The target, a polysaccharide biosynthesis domain-containing protein from Basidiomycota, had the sequence: MDLPSDPIPKGFDAANAPNLPEIEKQFAVKCIEQAETYWNLLGAIEPKSMKLTKYDDTLMEEFKEHFPDLYENKDNRLQKLDENEIKSPASKEIWRKYIAKFEKLVVDYNFGTLIRSNSTEDYTESNTIFITRIQFYAIEICRNRLGLNDNAHLLAKKEWEEKKAKKASK

The starting design, an 89-residue minibinder, had the sequence: GLEEQIKEARKELKKALKKLKKTLKEFKKVTKKNPKKKFTKILYSGILREYKKWKKDINTISLRELQDNIADSRYVIDHLQGLIEYYGN

A model of the two together, with the target as the first chain:
């Protein structure tokens, strides 16, 4: 198994990619800025209305086929991810097949990013997993459609409103 | 044979983990320089947890798992090195 030589080529200009949504362009940046941007987007946009890629529907069709139990949130396994399960050899084999279907469609498909383990909570040291970008899209699109990010939406929105209130009172 | 491949993969993973430890020390400085960027510390903690698990498991996992961990550790090194350059200004 060969390592990817470079997760993001220097000089890549996401703005020239036709039909990319603004959210997809923002996620073309580095892992940390992507996570900050996503948390802000969760506060600003109703999760069920959020589109993350132009391939969201295809990503979900394949997610249902490859990970039916996750897709259906069986036993809350999509709401709260088990890092050991996701990174198990068996799961990695299935993820490898899933990711291969999108490696020519999704820019930076294997780029590392952060996902919240429990979808009802904020990013914290104990509530994060380091995964690939395609895994992030599959899980977060599904979480958004099932309403599993609705509480995170409220938390992120409240945090932003409190930040505005503090700034206004100064 | 298989036994030789496992021995080679363990050696390769040990080499990658030494480099990852060094890279993590450098990235820790990024977290200290950017205390208001909570996500740098969150990323550091997550990758440190991965490093510890890979180091703990090296002598007990299969050849396929060793090869996966080699690939993953090399990717994480490259990713962290890019972040060190980006935030190191």
């Amino acid at each position: 198994m060969d390592l990817p030589s470079d997760p993001i080529p220097k000089g890549f200009d996401a703005a020239n990619a036709p039909n990319l949504p603004e959210i997809e362009k923002q996620f073309a940046v580095k892992c940390i800025e992507q996570a900050e941007t996503y948390w802000n987007l969760l506060g600003a946009i109703e999760p069920k209305s959020m589109k993350l890629t132009k391939y969201d529907d295809t990503l979900m069709e394949e997610f249902k086929e490859h990970f039916p139990d996750l897709y259906e949130n069986k036993d809350n396994r999509l709401q709260k991810l088990d890092e050991n399960e996701i990174k198990s050899p068996a799961s990695k084999e299935i993820w490898r097949k899933y990711i291969a279907k999108f490696e020519k469609l999704v820019v930076d498909y294997n780029f590392g990013t952060l996902i919240r383990s429990n979808s009802t909570e904020d990013y914290t040291e104990s509530n994060t997993i380091f995964i690939t970008r395609i895994q992030f899209y599959a899980i977060e699109i599904c979480r958004n459609r099932l309403g599993l990010n609705d509480n995170a939406h409220l938390l992120a929105k409240k945090e932003w409103e409190e930040k505005k209130a503090k700034k206004a009172s100064k | 044979g298989l036994e030789e491949q496992i021995k080679e993969a363990r050696k390769e993973l040990k080499k990658a983990l030494k480099k990852l430890k060094k890279t993590l020390k450098e990235f820790k400085k990024v977290t200290k320089k950017n205390p208001k960027k909570k996500f740098t510390k969150i990323l550091y903690s997550g990758i440190l947890r991965e490093y510890k698990k890979w180091k703990k498991d090296i002598n007990t996992i299969s050849l396929r798992e060793l090869q996966d961990n080699i690939a993953d550790s090399r990717y994480v090194i490259d990713h962290l090195q890019g972040l060190i350059e980006y935030y190191g200004n």

The site combined a largely nonpolar patch, including the target's Cys31, Ile32, Leu114 and Phe130, with a loop spanning Asp122 to Glu125 and a charged helical region bearing Glu83, Lys87, Lys92 and Arg96. The binder lay against it through its second and third helices. No binder described here was made or assayed; all structures and binding effects were predicted. Each trial was compared with the baseline, the best design up to that point.

In the first trial, valine in place of Phe39, in the binder's second helix, was predicted to disfavor binding. The phenyl ring had rested against the target's Ile32, Ala35, Glu36 and Tyr123, whereas the variant could not be placed reliably. Valine was probably too small to span this space.

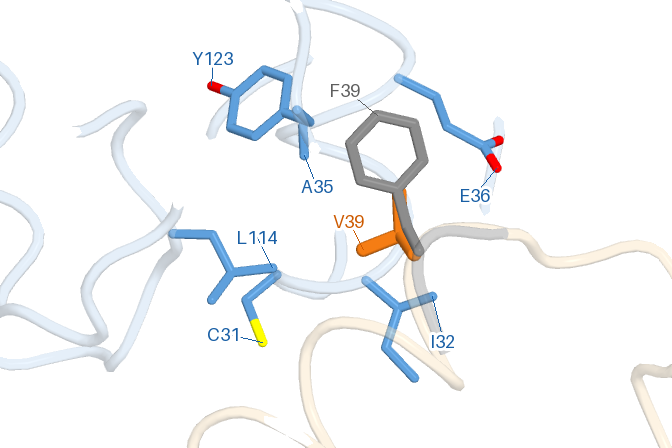
Valine (orange) in place of Phe39 (gray), with target residues including Ile32, Ala35, Glu36 and Tyr123 in blue. The close-ups each come from a single predicted structure, whose polar contacts are dashed; some don't hold up in repeat predictions, and the text doesn't count them.

Binding was next modelled for serine in place of Ala71, in the third helix, and the result was near parity with the baseline. Neither residue touched the target consistently, and the loss of contact between binder Thr40 and target Ile32 had no evident cost.

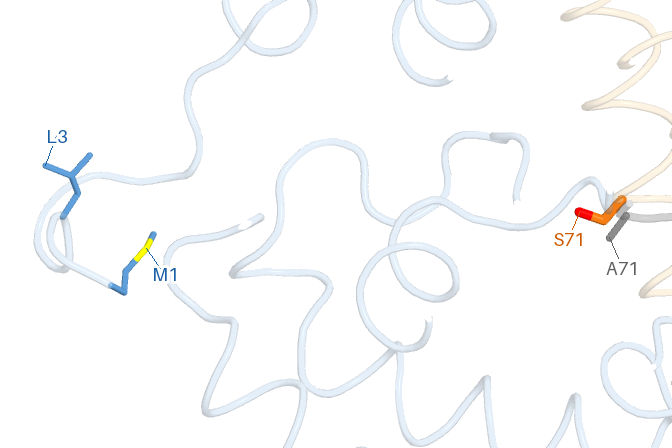
Serine in place of Ala71, with target Met1 and Leu3.

Swapping in serine in place of Lys41, in the second helix, left predicted affinity about the same. Lysine had lain against target Glu125 and formed a salt bridge with it, while serine only grazed it. The ion pair thus seemed dispensable, as exposed ones often are.

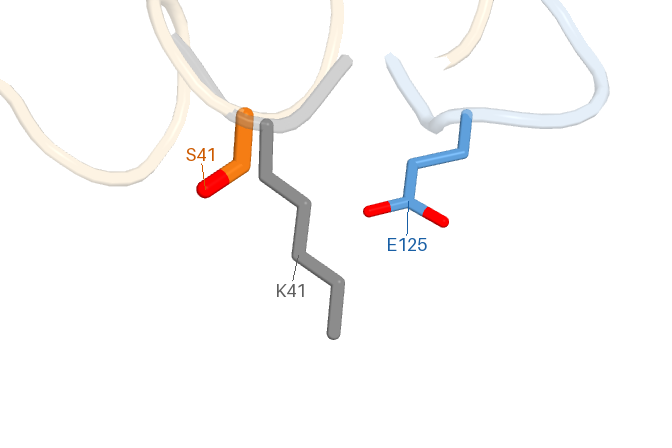
Serine in place of Lys41, with target Glu125.

Once arginine stood in place of Val76, in the third helix, the binder was predicted to grip far more tightly, and this variant became the baseline. Arginine kept valine's contact with target Phe130, although it brought a positive charge near target Lys87. Elsewhere, binder Glu85 gained a salt bridge to target Lys25, while binder Thr40 and Glu50 lost packing against target Ile32 and Lys87, respectively. These mixed changes did not readily explain so large a gain.

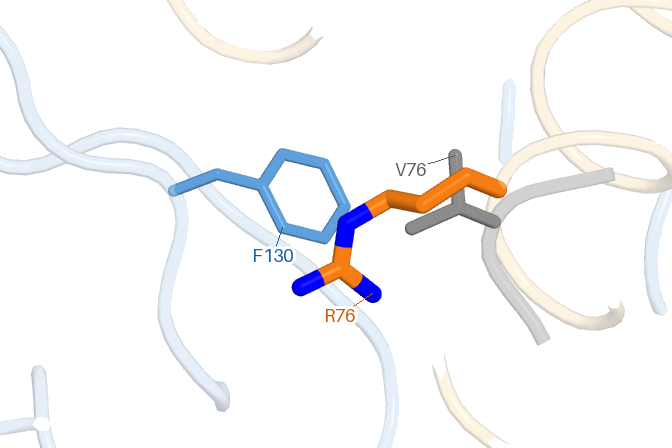
Arginine in place of Val76, with target Phe130.

With aspartate in place of Ile42, in the second helix, predicted recognition deteriorated sharply. Isoleucine had nestled among the target's Tyr123, Thr124, Glu125 and Thr128, and no dependable arrangement emerged for the variant. A short carboxylate presumably sacrificed that packing while facing repulsion from Glu125.

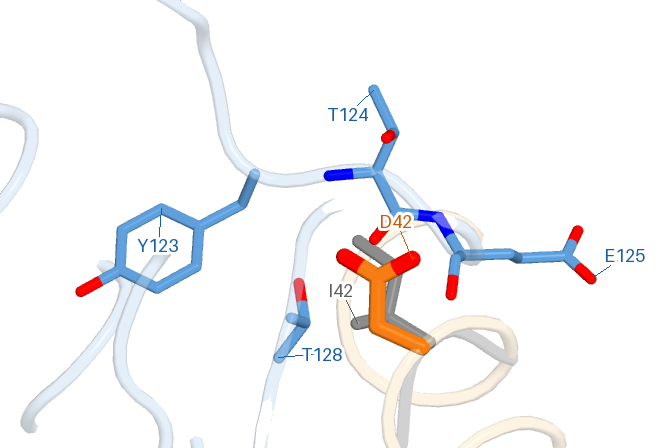
Aspartate in place of Ile42, overlaid on the earlier design's pose, with target Tyr123, Thr124, Glu125 and Thr128.

Arginine in place of Lys53, farther along the same helix, disfavored binding in the prediction. Lysine had only brushed target Asn84, whereas arginine leaned on it and formed hydrogen bonds to it, including to its backbone. The added contacts left the loss unexplained.

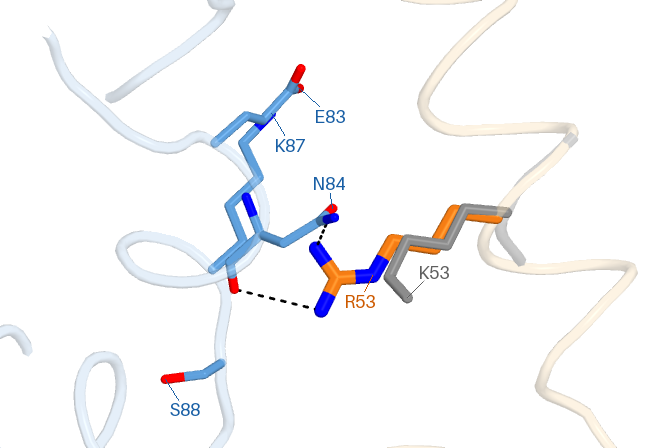
Arginine in place of Lys53, with target Glu83, Asn84, Lys87 and Ser88.

When binding was computed for isoleucine in place of Glu50, also in the second helix, the result was a large loss. Glutamate had formed a salt bridge with target Lys87 despite lying near target Glu83; isoleucine scarcely reached the lysine. The bridges from binder Lys41 and Asp72 to target Glu125 and Lys92 also disappeared. A new hydrogen bond from binder His79 to the backbone of target Ala28 apparently could not offset the lost charge pairing.

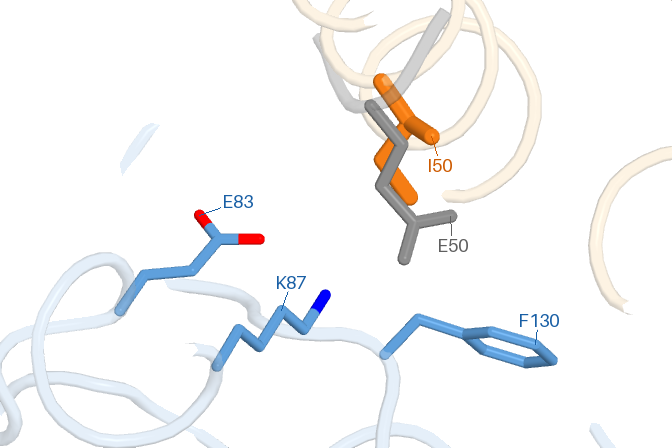
Isoleucine in place of Glu50, with target Glu83, Lys87 and Phe130.

Introducing leucine in place of the neighboring Arg49 left a much weaker predicted binder. Arginine had linked two parts of the site, pairing with target Glu83 and hydrogen-bonding to the backbone of target Thr128. Leucine, which can do neither, found no lasting contact. New contacts from binder Lys38 to target Tyr123 and from binder Arg64 to target Glu93 seemed poor compensation.

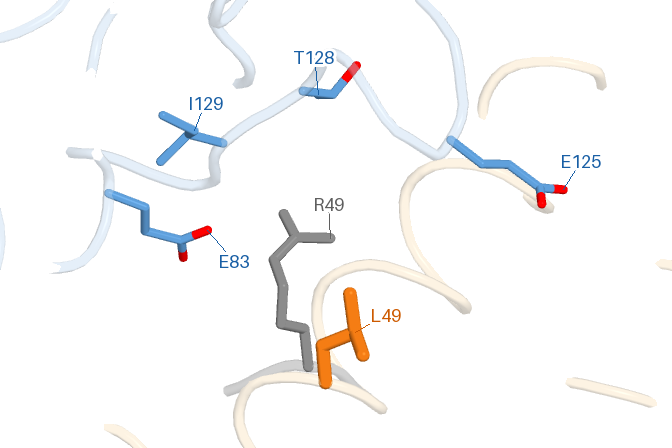
Leucine in place of Arg49, with target Glu83, Glu125, Thr128 and Ile129.

Once valine was put in place of Tyr75, in the third helix, the modelled grip became far looser. Tyrosine had lain against the target's Phe111, Gly112 and Phe130, with a hydrogen bond to the Gly112 backbone. Valine, lacking both the reach and the hydroxyl group, kept none of these contacts.

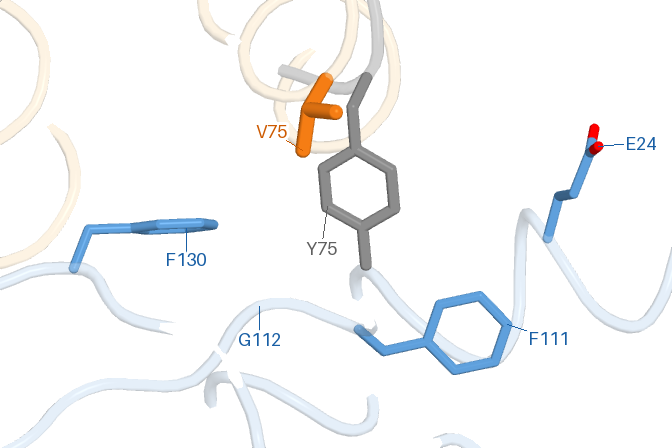
Valine in place of Tyr75, with target Glu24, Phe111, Gly112 and Phe130.

With leucine in place of Tyr75, predicted recognition also deteriorated, though less severely. Leucine gave up the tyrosine's contacts and settled against target Glu24, which also gained a hydrogen bond from binder His79. The longer aliphatic chain may have salvaged some contact, but neither replacement reproduced the fit of the phenol ring.

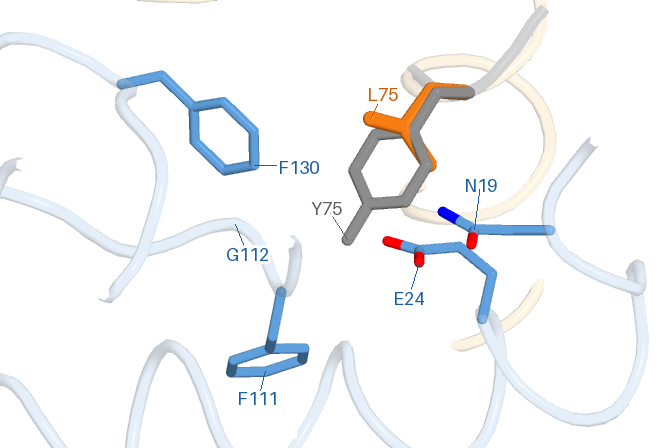
Leucine in place of Tyr75, with target residues including Glu24, Phe111, Gly112 and Phe130.

Phenylalanine in place of His79, one helical turn away, was predicted to favor binding and was carried into the baseline. It retained histidine's contacts with the target's Ala28, Cys31 and Phe130 and added Gly112, although binder Ser45 lost its hydrogen bond to target Glu125. The less polar ring probably suited this hydrophobic surface better.

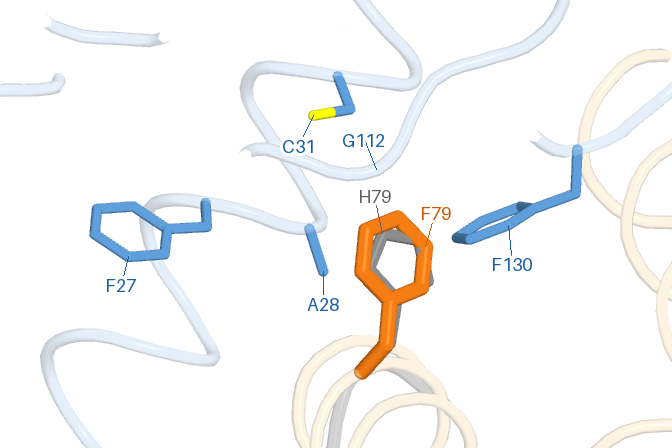
Phenylalanine in place of His79, with target Phe27, Ala28, Cys31, Gly112 and Phe130.

Binding was then modelled for leucine in place of Thr40 together with alanine in place of both Ser45 and Gly46, all in the second helix. The result was a gain, and all three entered the baseline. Leu40 reached target Ile32, where threonine had no longer held a contact; Ala45 stayed against target Glu125; and Ala46 lightly touched target Thr128 and Phe130, which glycine had not engaged. Added nonpolar contact and greater helix propensity were both plausible causes, but the trial isolated no single replacement.

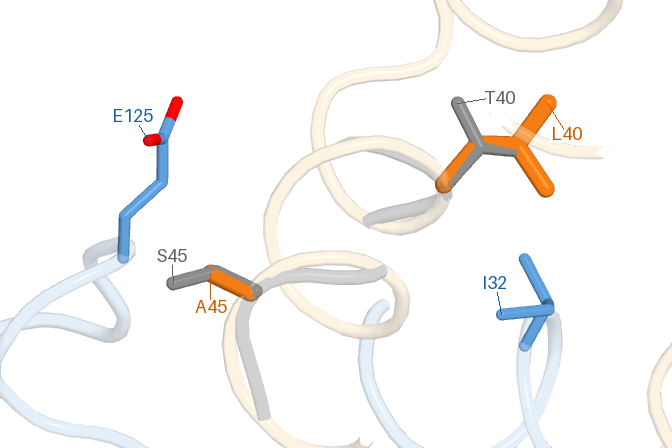
Leucine in place of Thr40 and alanine in place of Ser45, with target Ile32 and Glu125.

Swapping in isoleucine in place of Phe79 left an about equally good predicted binder, so phenylalanine stayed. Isoleucine kept contact with target Ala28 but not with Cys31, Gly112 or Phe130. Nonpolar character may therefore have mattered more here than the extent of a ring.

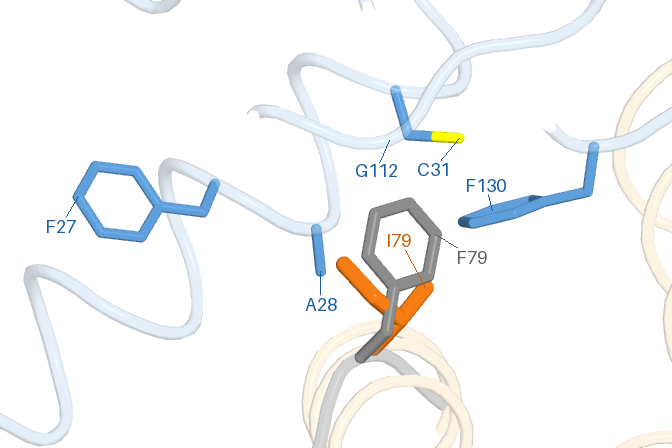
Isoleucine in place of Phe79, with target Phe27, Ala28, Cys31, Gly112 and Phe130.

Once histidine stood in place of Lys37, in the loop before the second helix, the binder was expected to grip about as tightly as the baseline, which was retained. A salt bridge to target Glu36 gave way to a glancing contact with target Ile32, from which binder Phe39 and Leu40 disengaged. The interface appeared to tolerate this local rearrangement.

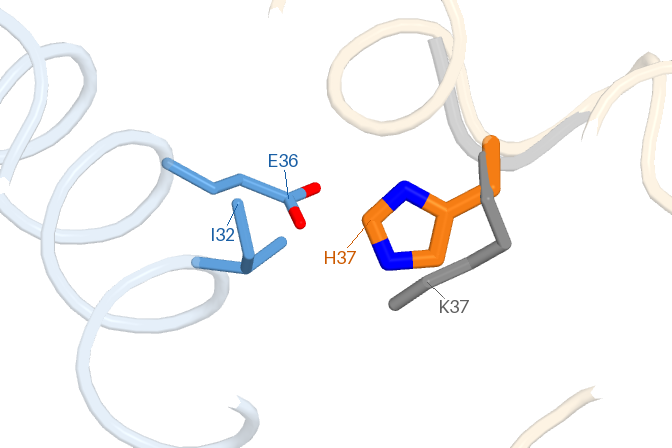
Histidine in place of Lys37, with target Ile32 and Glu36.

With isoleucine in place of Phe39, predicted recognition continued essentially unaltered, and the baseline stood. Isoleucine kept contact with target Ile32 and Glu36 and exchanged Ala35 and Tyr123 for Leu114. Binder Phe79 gained a contact with target Ile32 as Leu40 lost one, and binder Arg64 met target Arg96. Isoleucine may have supplied bulk that valine lacked, although valine had been tried in an earlier baseline.

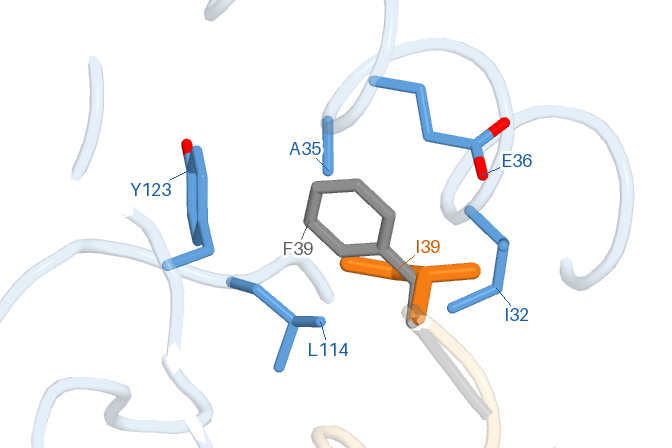
Isoleucine in place of Phe39, with target Ile32, Ala35, Glu36, Leu114 and Tyr123.

Lysine in place of Ile42, combined with glutamate in place of Asn69 and isoleucine in place of Phe79 in the third helix, was predicted to disfavor binding. Lys42 preserved the former packing and added a hydrogen bond to the backbone of target Tyr123. Glu69 lost asparagine's faint contact with target Lys92, and Ile79 again touched only target Ala28. Binder Ala46 and Glu50 gained packing, but binder Lys53 left target Asn84, and the salt bridges from binder Lys38 and Glu85 to target Asp122 and Lys25 were lost. These indirect losses may have contributed, but no one replacement could be held responsible.

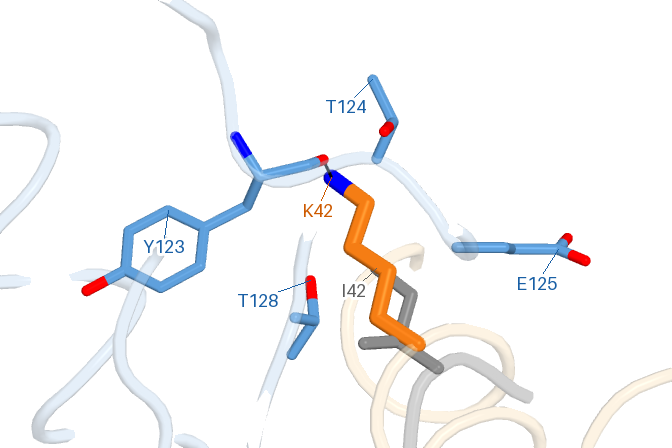
Lysine in place of Ile42, with target Tyr123, Thr124, Glu125 and Thr128.

The best design overall carried Leu40, Ala45, Ala46, Arg76 and Phe79. It was predicted to bind far better than the start, through a confidently modelled interface, and had the sequence: GLEEQIKEARKELKKALKKLKKTLKEFKKVTKKNPKKKFLKILYAAILREYKKWKKDINTISLRELQDNIADSRYRIDFLQGLIEYYGN

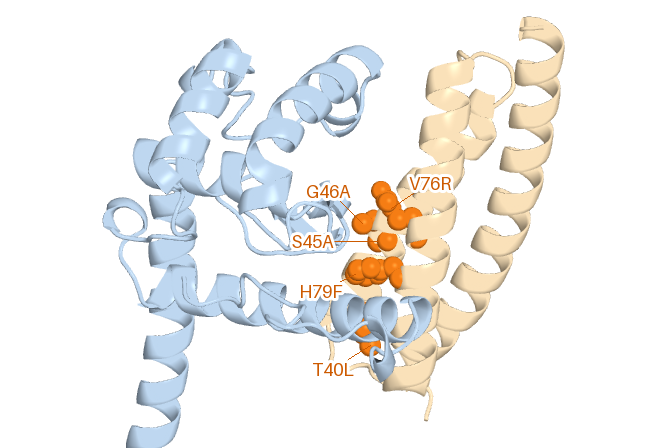
The whole final complex, with the target in pale blue, the binder in pale orange and side chains that differ from the start as orange spheres.

Taken together, the predictions favored a binder that covered the target's nonpolar patch and paired with the charges beside it. On the second helix, this meant isoleucine at 42 against the target loop, a sizeable hydrophobic residue at 39, arginine at 49 for target Glu83 and Thr128, and glutamate at 50 for target Lys87, with Leu40, Ala45 and Ala46 favored as a group. On the third helix, it meant tyrosine at 75, arginine at 76 and phenylalanine or isoleucine at 79, in the region of target Ala28, Gly112 and Phe130. Binder positions 37, 41 and 71 tolerated the replacements tried. The predictions argued against aspartate at 42, valine at 39, arginine at 53, and aliphatic residues at 49, 50 or 75, where a salt bridge or backbone hydrogen bond was forfeited.